Refining a nanobody against a PAAR motif protein, one trial at a time

Our target today is a PAAR motif protein, and the sequence shown may be just one domain of it. Proteins of this family are best known for capping the tip of the bacterial type VI secretion spike.

Target sequence: MGQPAAKQGDKIVGVDIHIVMVPTPAGEVPTPLPHPFAGTIDGGLSSNVKINGKPAATVSSTATNSPKHIPTPPGTRFQKQPTDKATIQMGSFTVKINGKQAARMGDVAMTCNDPTDAPMGTVVTVGAPTVMIG

The binder is a nanobody of 121 residues, numbered straight along the chain shown.

Starting design: QVQLVESGGRLVQTGGSLRLSCAASGDTSRIKVMGWFRQAPGKEREFVAAISWFNGNPYYADSVAGRFTISRDNAKNTVALQMNSLKPEDTAIYYCAASLTYPSYDDFDYWGQGTQVTVSS

In silico complex, binder last:
Amino acid sequence: MGQPAAKQGDKIVGVDIHIVMVPTPAGEVPTPLPHPFAGTIDGGLSSNVKINGKPAATVSSTATNSPKHIPTPPGTRFQKQPTDKATIQMGSFTVKINGKQAARMGDVAMTCNDPTDAPMGTVVTVGAPTVMIG
Amino acid sequence: QVQLVESGGRLVQTGGSLRLSCAASGDTSRIKVMGWFRQAPGKEREFVAAISWFNGNPYYADSVAGRFTISRDNAKNTVALQMNSLKPEDTAIYYCAASLTYPSYDDFDYWGQGTQVTVSS
């Protein structure tokens, strides 16, 4: 049983942890809070392989979170500005595209997180599946 | 150090089913991926299935897709391979593997000793 192949325009979704600064009478308190990530795969794509007319995604393909993270209340600012980026971390063991593992629905992606990027993202394909990869 | 112990390999008839299990012990907190490979006599070891530890996402070789299911057991650090509709070409030694990174194929960090699966006509 295979999974739909990933391509430009598909999503990477997850929940990022970012440290936000919470005001108190005694000063700001750094507080790790959840931030929903929903990025569109838009970079590091195949130049010559297409899925449903869109460039195919692979390991190292990137996605941009939109809308950008804003501090989760009661936080008023980030301790460290989120990059709002995700990178596909692992793909198919059996299919490569341009020498890289082909990405497919369910694959793990690193998302921006504090203190360091973390594998909190999952690839989600959109539209009718036409190519299935195991 | 991670130790992997496979179990469940035995003789079965064509069309039968078998469930393999692999228990990981030792310093298991950093495992990212676990999987199964197999090696028939005179052949290279080949990928069978893998599962991502973070989200349970499974990966299958084309030759087993739809017939085999990899899963994590209810107990932590255990992976299972449910093998249905077995064929004589599934006869092999099945190896459990674990990786502390995200592998691209057979670049797993730890390997078990293997369990024999034999499928008779």

The starting design sits on a patch of loops and strand edges, and three regions of it do most of the work. In CDR2, Asn55 and Asn57 hydrogen-bond through their side chains to the backbone of the target's Gly106, Asn57 also reaches the target's Asp107, and Phe54 lies on the target's Pro119 and Met120. Binder Tyr59 covers the target's Met90, Gly91, Phe93 and Arg104 and hydrogen-bonds to Asp107. In CDR3, Tyr102 rests against the target's Gln89, Met90 and Val108, while Pro103 and Phe108 sit on its Phe93. Both the structures and the verdicts here come from computation; nobody has yet tested them at the bench.

Each trial starts from the best design so far. Before reading past the mutation, try guessing what happens.

1. The first trial takes serine 104 to isoleucine, in CDR3. The mutation is strongly disfavored by the calculation, and the starting design stands. Ser104 uses its backbone, not its side chain, to hydrogen-bond to the target's Gln101. With Ile104, the model finds no placement it can trust. Perhaps a greasy, branched side chain is a poor neighbor for the polar Gln101.

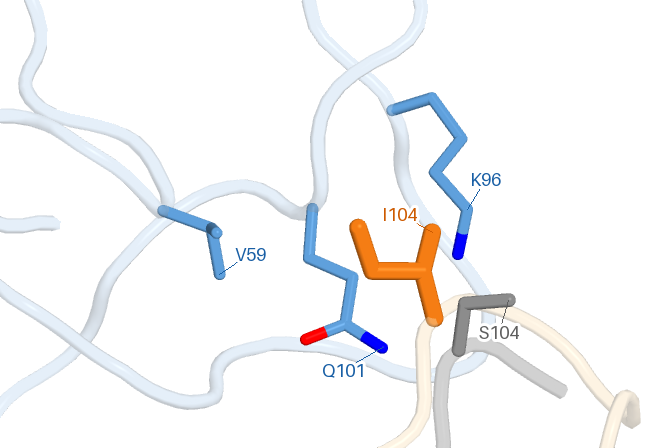
Serine 104 to isoleucine in close-up, old side chain gray and new one orange, with the target's Val59, Lys96 and Gln101 in blue. Here and below, any dashes link polar atoms that lie close in one sampled model; some don't hold up in repeat predictions, and the text doesn't count them.

2. Next comes asparagine 55 to glycine, in CDR2. Predicted affinity falls by a large margin, so this mutation is dropped too. The Asn55 side chain hydrogen-bonds to the backbone of the target's Gly106. Glycine has no side chain to offer in its place, which probably matters here, and the modeled complex loses its definite arrangement.

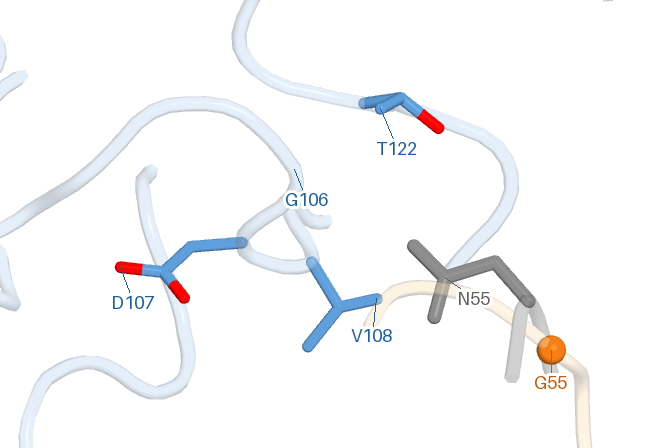
Asparagine 55 to glycine, with the target's Gly106, Asp107, Val108 and Thr122.

3. This trial changes phenylalanine 54 to asparagine, one position earlier in CDR2. It is predicted to improve binding plainly, and becomes the best design so far. The old ring lies on the target's Pro119 and Met120; Asn54 instead hydrogen-bonds to the backbone of Pro119. Nearby, binder Asn57 picks up a hydrogen bond to the target's Arg104. A smaller side chain may simply suit this spot better than a bulky ring.

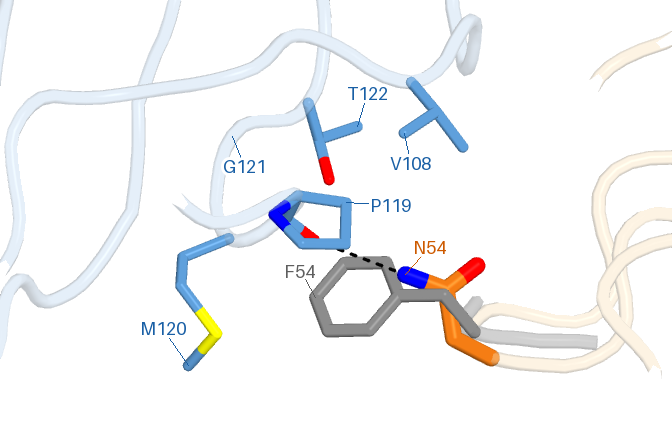
Phenylalanine 54 to asparagine, with the target's Val108, Pro119, Met120, Gly121 and Thr122.

4. Two CDR2 mutations arrive together: tryptophan 53 to serine and asparagine 55 to aspartate. The pair is expected to hurt binding badly, and is not kept. Trp53 has no lasting contact with the target, whereas Asn55 holds the backbone of the target's Gly106. Neither replacement is placed with any certainty. Aspartate is similar in size to asparagine but carries a negative charge in place of the amide, which may cost that bond; still, the trial cannot separate the two mutations.

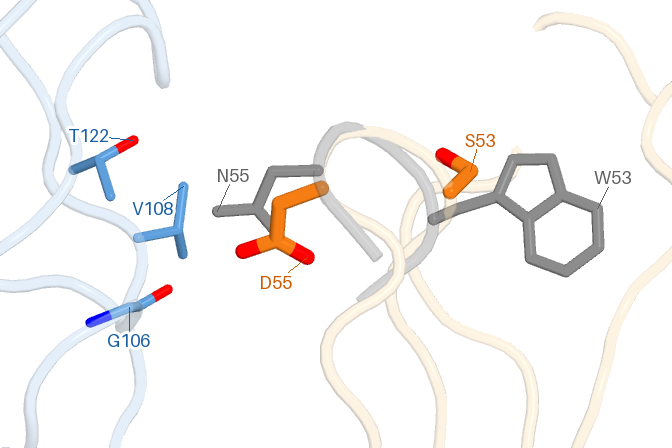
Tryptophan 53 to serine and asparagine 55 to aspartate, with the target's Gly106, Val108 and Thr122.

5. Now tyrosine 102 to aspartate, in CDR3. The variant is predicted to bind far more weakly, and the best design so far is unchanged. Tyr102 lays its ring against the target's Gln89, Met90 and Val108. Aspartate is small and charged, a likely mismatch for the greasy Met90 and Val108, and the model cannot settle on how the variant would sit.

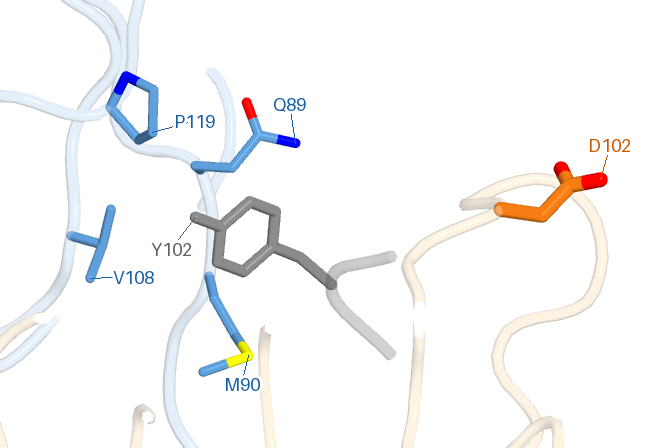
Tyrosine 102 to aspartate, the variant laid onto the earlier design's pose, with the target's Gln89, Met90, Val108 and Pro119.

6. Here serine 104 goes to arginine and tyrosine 105 to glycine, side by side in CDR3. Together they are favored by the calculation, a plain gain, and both are carried forward. Arg104 keeps the backbone hydrogen bond to the target's Gln101, lies along that residue, and adds a side-chain hydrogen bond to the backbone of Gln89. Position 105 only grazes the target's Phe93, before and after. The long, polar arginine is the likelier contributor, but the two were never tried apart.

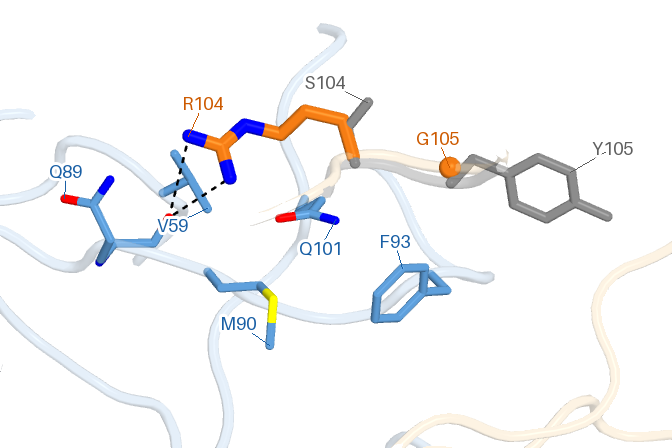
Serine 104 to arginine and tyrosine 105 to glycine, with the target's Val59, Gln89, Met90, Phe93 and Gln101.

7. Proline 103 to tyrosine is the next mutation, again in CDR3. Its predicted effect is a large loss, and proline stays. Pro103 sits on the target's Met90 and Phe93 and hydrogen-bonds to Gln101 through its backbone. Tyr103 rests on Val59 instead. Its neighbor Arg104 gives up both the bond to the Gln89 backbone and its contact along Gln101, while binder Ser52 gains a touch on Met90. The larger ring probably cannot fit where proline does without disturbing its surroundings.

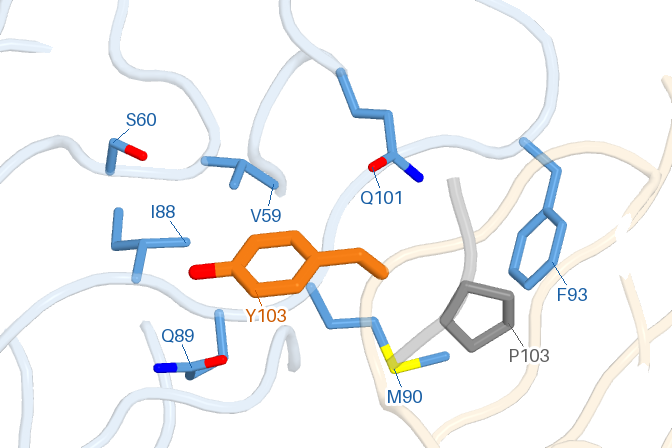
Proline 103 to tyrosine, with the target's Val59, Ser60, Ile88, Gln89, Met90, Phe93 and Gln101.

8. Back in CDR2, tyrosine 59 becomes serine. This is predicted to impair binding, clearly though not drastically, and it is set aside. Tyr59 spreads over the target's Met90, Gly91, Ser92, Phe93, Arg104 and Asp107, with a hydrogen bond to Asp107. Ser59 keeps only a hydrogen bond to Arg104, and binder Asn57 trades its own bond to Arg104 for one to the target's Gln3. Serine is likely too small to cover what the ring covered.

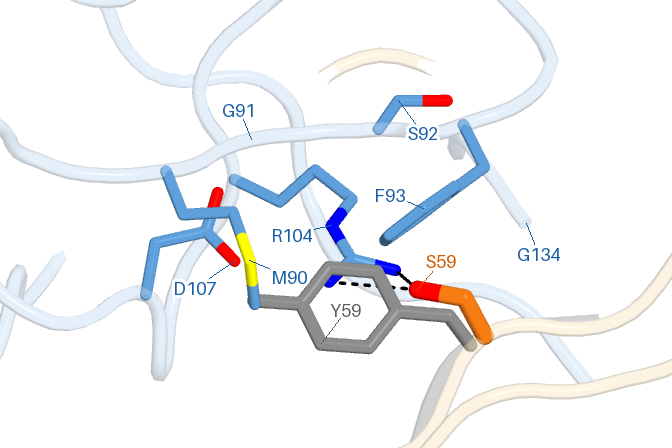
Tyrosine 59 to serine, with the target's Met90, Gly91, Ser92, Phe93, Arg104, Asp107 and Gly134.

9. The same position is tried again, tyrosine 59 to methionine. This time the predicted drop is severe, and tyrosine remains. Methionine brings back bulk, but it has neither an aromatic ring nor a hydroxyl to hydrogen-bond with the target's Asp107. That may be part of the story. The model gives no dependable position for the new side chain, so the contacts cannot say why it fares worse than serine.

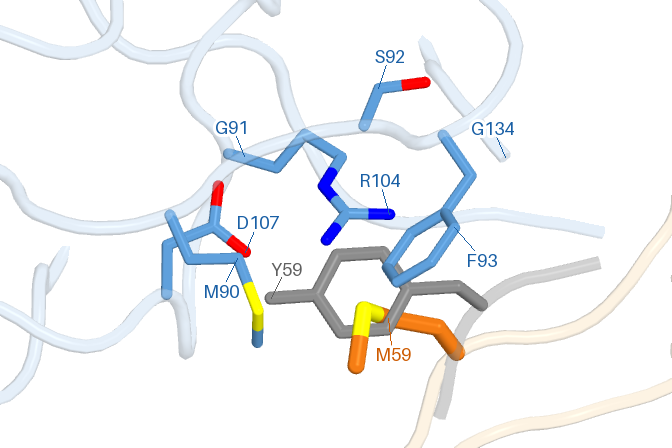
Tyrosine 59 to methionine, with the target's Met90, Gly91, Ser92, Phe93, Arg104, Asp107 and Gly134.

10. Glycine 105 to leucine revisits the CDR3 position changed earlier. The mutation is disfavored by the calculation, a plain step down, and glycine is retained. Leu105 does no more than brush the target's Phe93, just as glycine does, and binder Tyr59 loses its contact with Ser92. Those small differences explain little of the result.

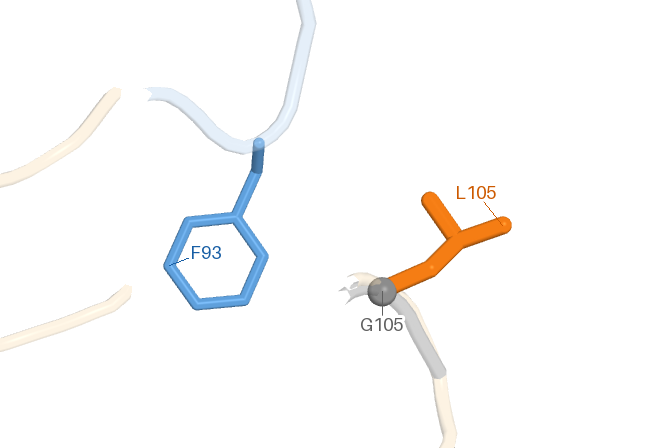
Glycine 105 to leucine, with the target's Phe93.

11. Glycine 105 to glutamate follows. Predicted affinity barely moves, so the best design so far keeps its glycine. Yet there is a new contact: Glu105 forms a salt bridge with the target's Lys96. Both charges must give up some water to pair, which may cancel most of the benefit.

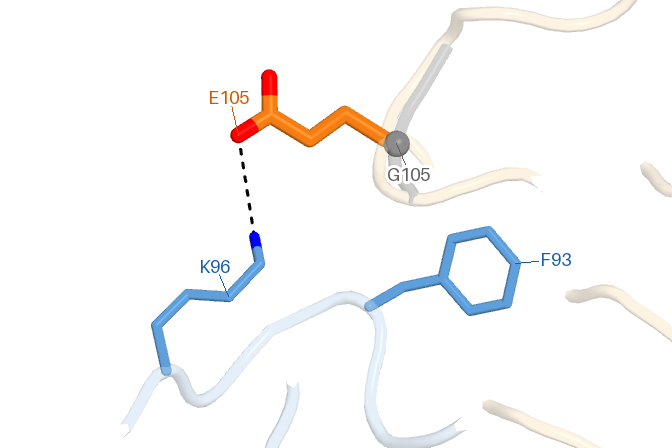
Glycine 105 to glutamate, with the target's Phe93 and Lys96.

12. Two CDR3 rings change at once, tyrosine 102 to leucine and phenylalanine 108 to valine. The double mutant is predicted to bind much more weakly, and neither change is kept. Tyr102 covers the target's Gln89, Met90 and Val108, while Phe108 lies on Phe93. Both replacements are greasy but lack an aromatic ring, so lost aromatic surface is a reasonable guess. The pose is too uncertain to show new contacts, and the blame cannot be divided.

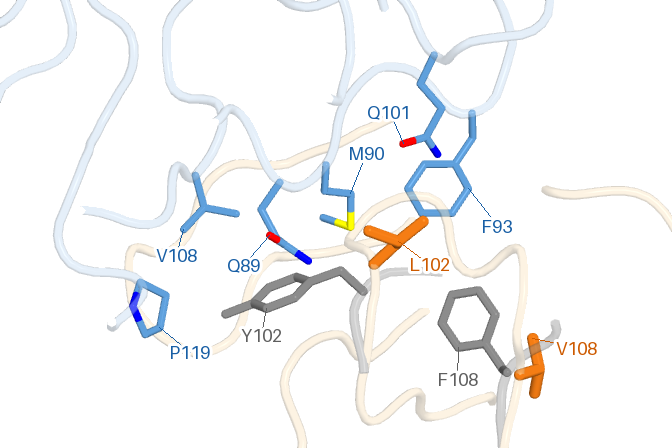
Tyrosine 102 to leucine and phenylalanine 108 to valine, the variant laid onto the earlier design's pose, with the target's Gln89, Met90, Phe93, Gln101, Val108 and Pro119.

13. Asparagine 54 to valine returns to the CDR2 position that began as phenylalanine. The variant is predicted to bind more tightly, by a plain margin, and becomes the best design so far. Asn54's hydrogen bond to the backbone of the target's Pro119 disappears, and Val54 rests on Val108 instead. A compact, greasy side chain beside another valine is a sensible match.

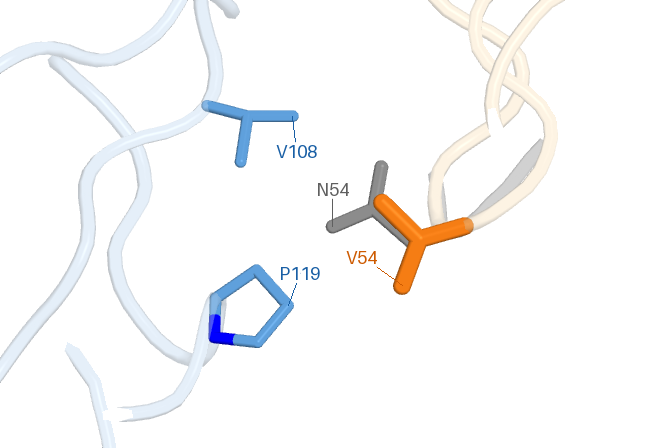
Asparagine 54 to valine, with the target's Val108 and Pro119.

14. Asparagine 57 to arginine is paired with phenylalanine 108 to tryptophan. The calculation disfavors the pair heavily, and both are discarded. Asn57 hydrogen-bonds to the target's Arg104, Asp107 and the backbone of Gly106; Arg57 turns to Thr122 instead. Binder Asn55 loses its bond to Gly106, and Val54 moves from Val108 to Pro119, although Tyr59 gains contact with Val108. Trp108 still sits on Phe93. Arginine's size, and its positive charge near the target's Arg104, may be the problem, but the tryptophan cannot be cleared.

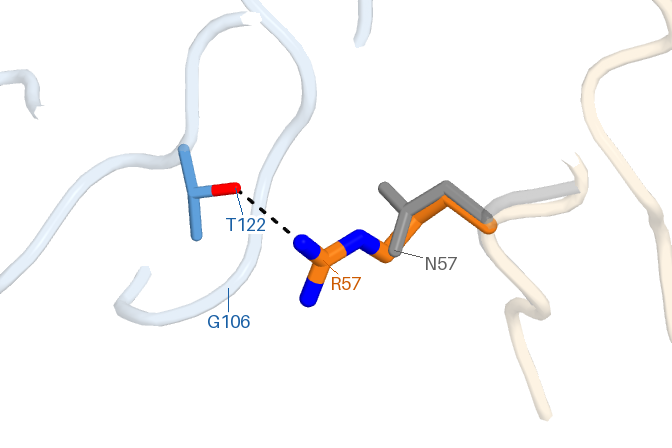
Asparagine 57 to arginine, the old binder laid onto the new pose, with the target's Gly106 and Thr122.

15. Tyrosine 102 to glutamate is a further test of that CDR3 ring. It is expected to hurt, and by a lot, so tyrosine stays. Glutamate is longer than aspartate but just as charged, and probably no better suited to the target's Met90 and Val108. Once more the model offers no reliable pose.

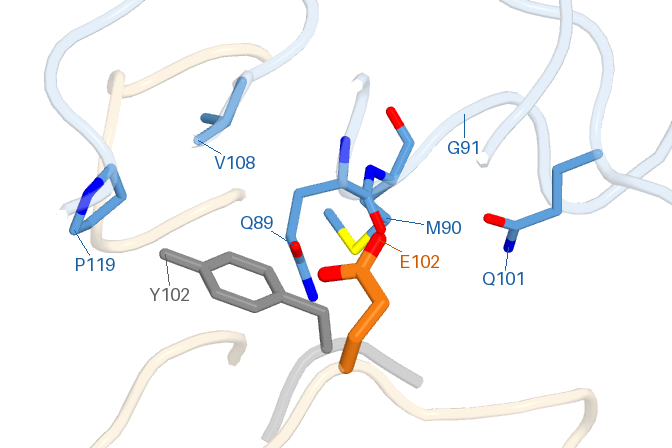
Tyrosine 102 to glutamate, the variant laid onto the earlier design's pose, with the target's Gln89, Met90, Gly91, Gln101, Val108 and Pro119.

16. Valine 54 to alanine comes with proline 58 to asparagine, both in CDR2. Predicted affinity falls sharply, and the pair is rejected. Ala54 touches the target's Pro119 rather than Val108, and Asn58 keeps the backbone hydrogen bond to Arg104 that Pro58 makes. Alanine's smaller surface may cost something, but these contacts do not account for so large a drop, nor show which mutation matters more.

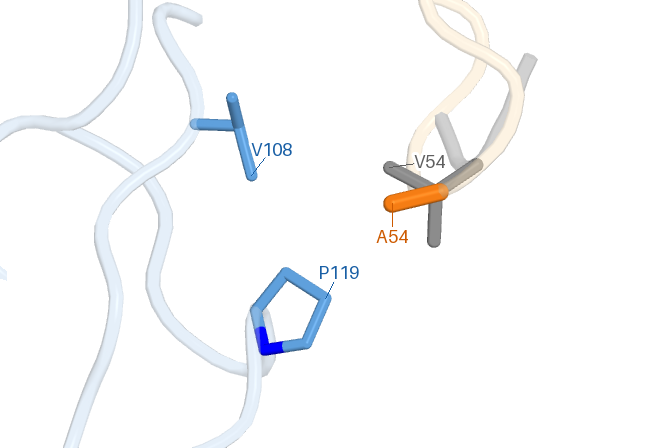
Valine 54 to alanine, with the target's Val108 and Pro119.

17. Asparagine 55 to tyrosine puts a ring where the small amide was. The mutation is predicted to impair binding severely, and asparagine is kept. Tyr55 lies on the target's Pro119 and Met120, but the hydrogen bond to the Gly106 backbone is gone. So are binder contacts from Phe47 to Thr94, Ala50 to Phe93 and Val54 to Val108. The bulky ring probably displaces its neighbors.

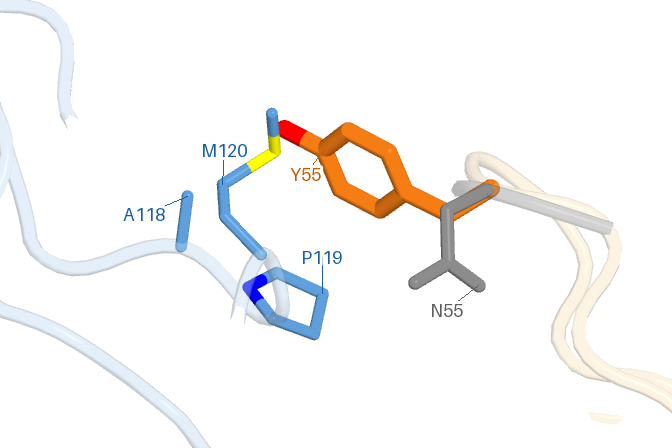
Asparagine 55 to tyrosine, the old binder laid onto the new pose, with the target's Ala118, Pro119 and Met120.

The overall best is therefore the design from trial 13, predicted to bind far more tightly than the start. It differs at three positions: Val54, Arg104 and Gly105.

Final design: QVQLVESGGRLVQTGGSLRLSCAASGDTSRIKVMGWFRQAPGKEREFVAAISWVNGNPYYADSVAGRFTISRDNAKNTVALQMNSLKPEDTAIYYCAASLTYPRGDDFDYWGQGTQVTVSS

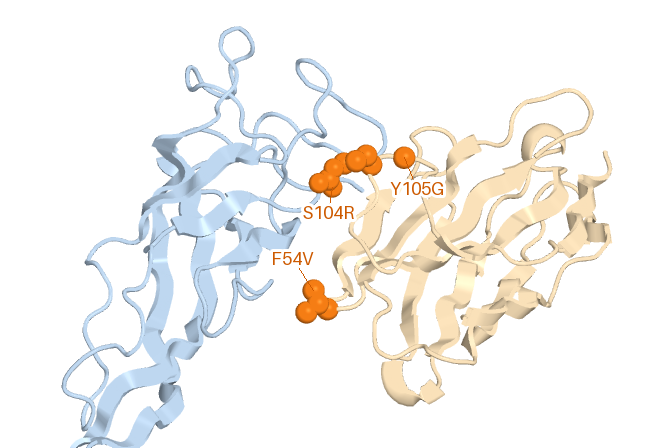
The whole final complex, target pale blue and binder pale orange, with the side chains that differ from the start as orange spheres.

So what does this target want from a binder? The predictions favor an aromatic tyrosine at position 102, over the target's Met90 and Val108; acidic replacements do badly alone, and leucine does badly in company with another mutation. They favor tyrosine at 59 as well, where a broad ring and a hydroxyl serve together beside Phe93 and Asp107. At 55 they favor asparagine, whose side chain holds the Gly106 backbone: glycine and tyrosine both fail in the calculation, and aspartate fails alongside a second change.

Position 54 prefers something compact, with valine ahead of asparagine and asparagine ahead of phenylalanine; alanine remains unresolved. Proline at 103 is worth keeping against Met90 and Phe93, at least over tyrosine. At 104, a long polar arginine looks promising near Gln89 and Gln101 and isoleucine looks poor, though arginine's gain is shared with glycine 105. At 105 itself, leucine hurts and glutamate's salt bridge adds nothing noticeable. Asn57 and Phe108 make good modeled contacts, but they were changed only in combinations, so their individual worth is still open.

In short, the predictions favor rings over the greasy patch, small amides at the Gly106 edge, and caution about placing acidic groups or extra bulk where the fit is already close.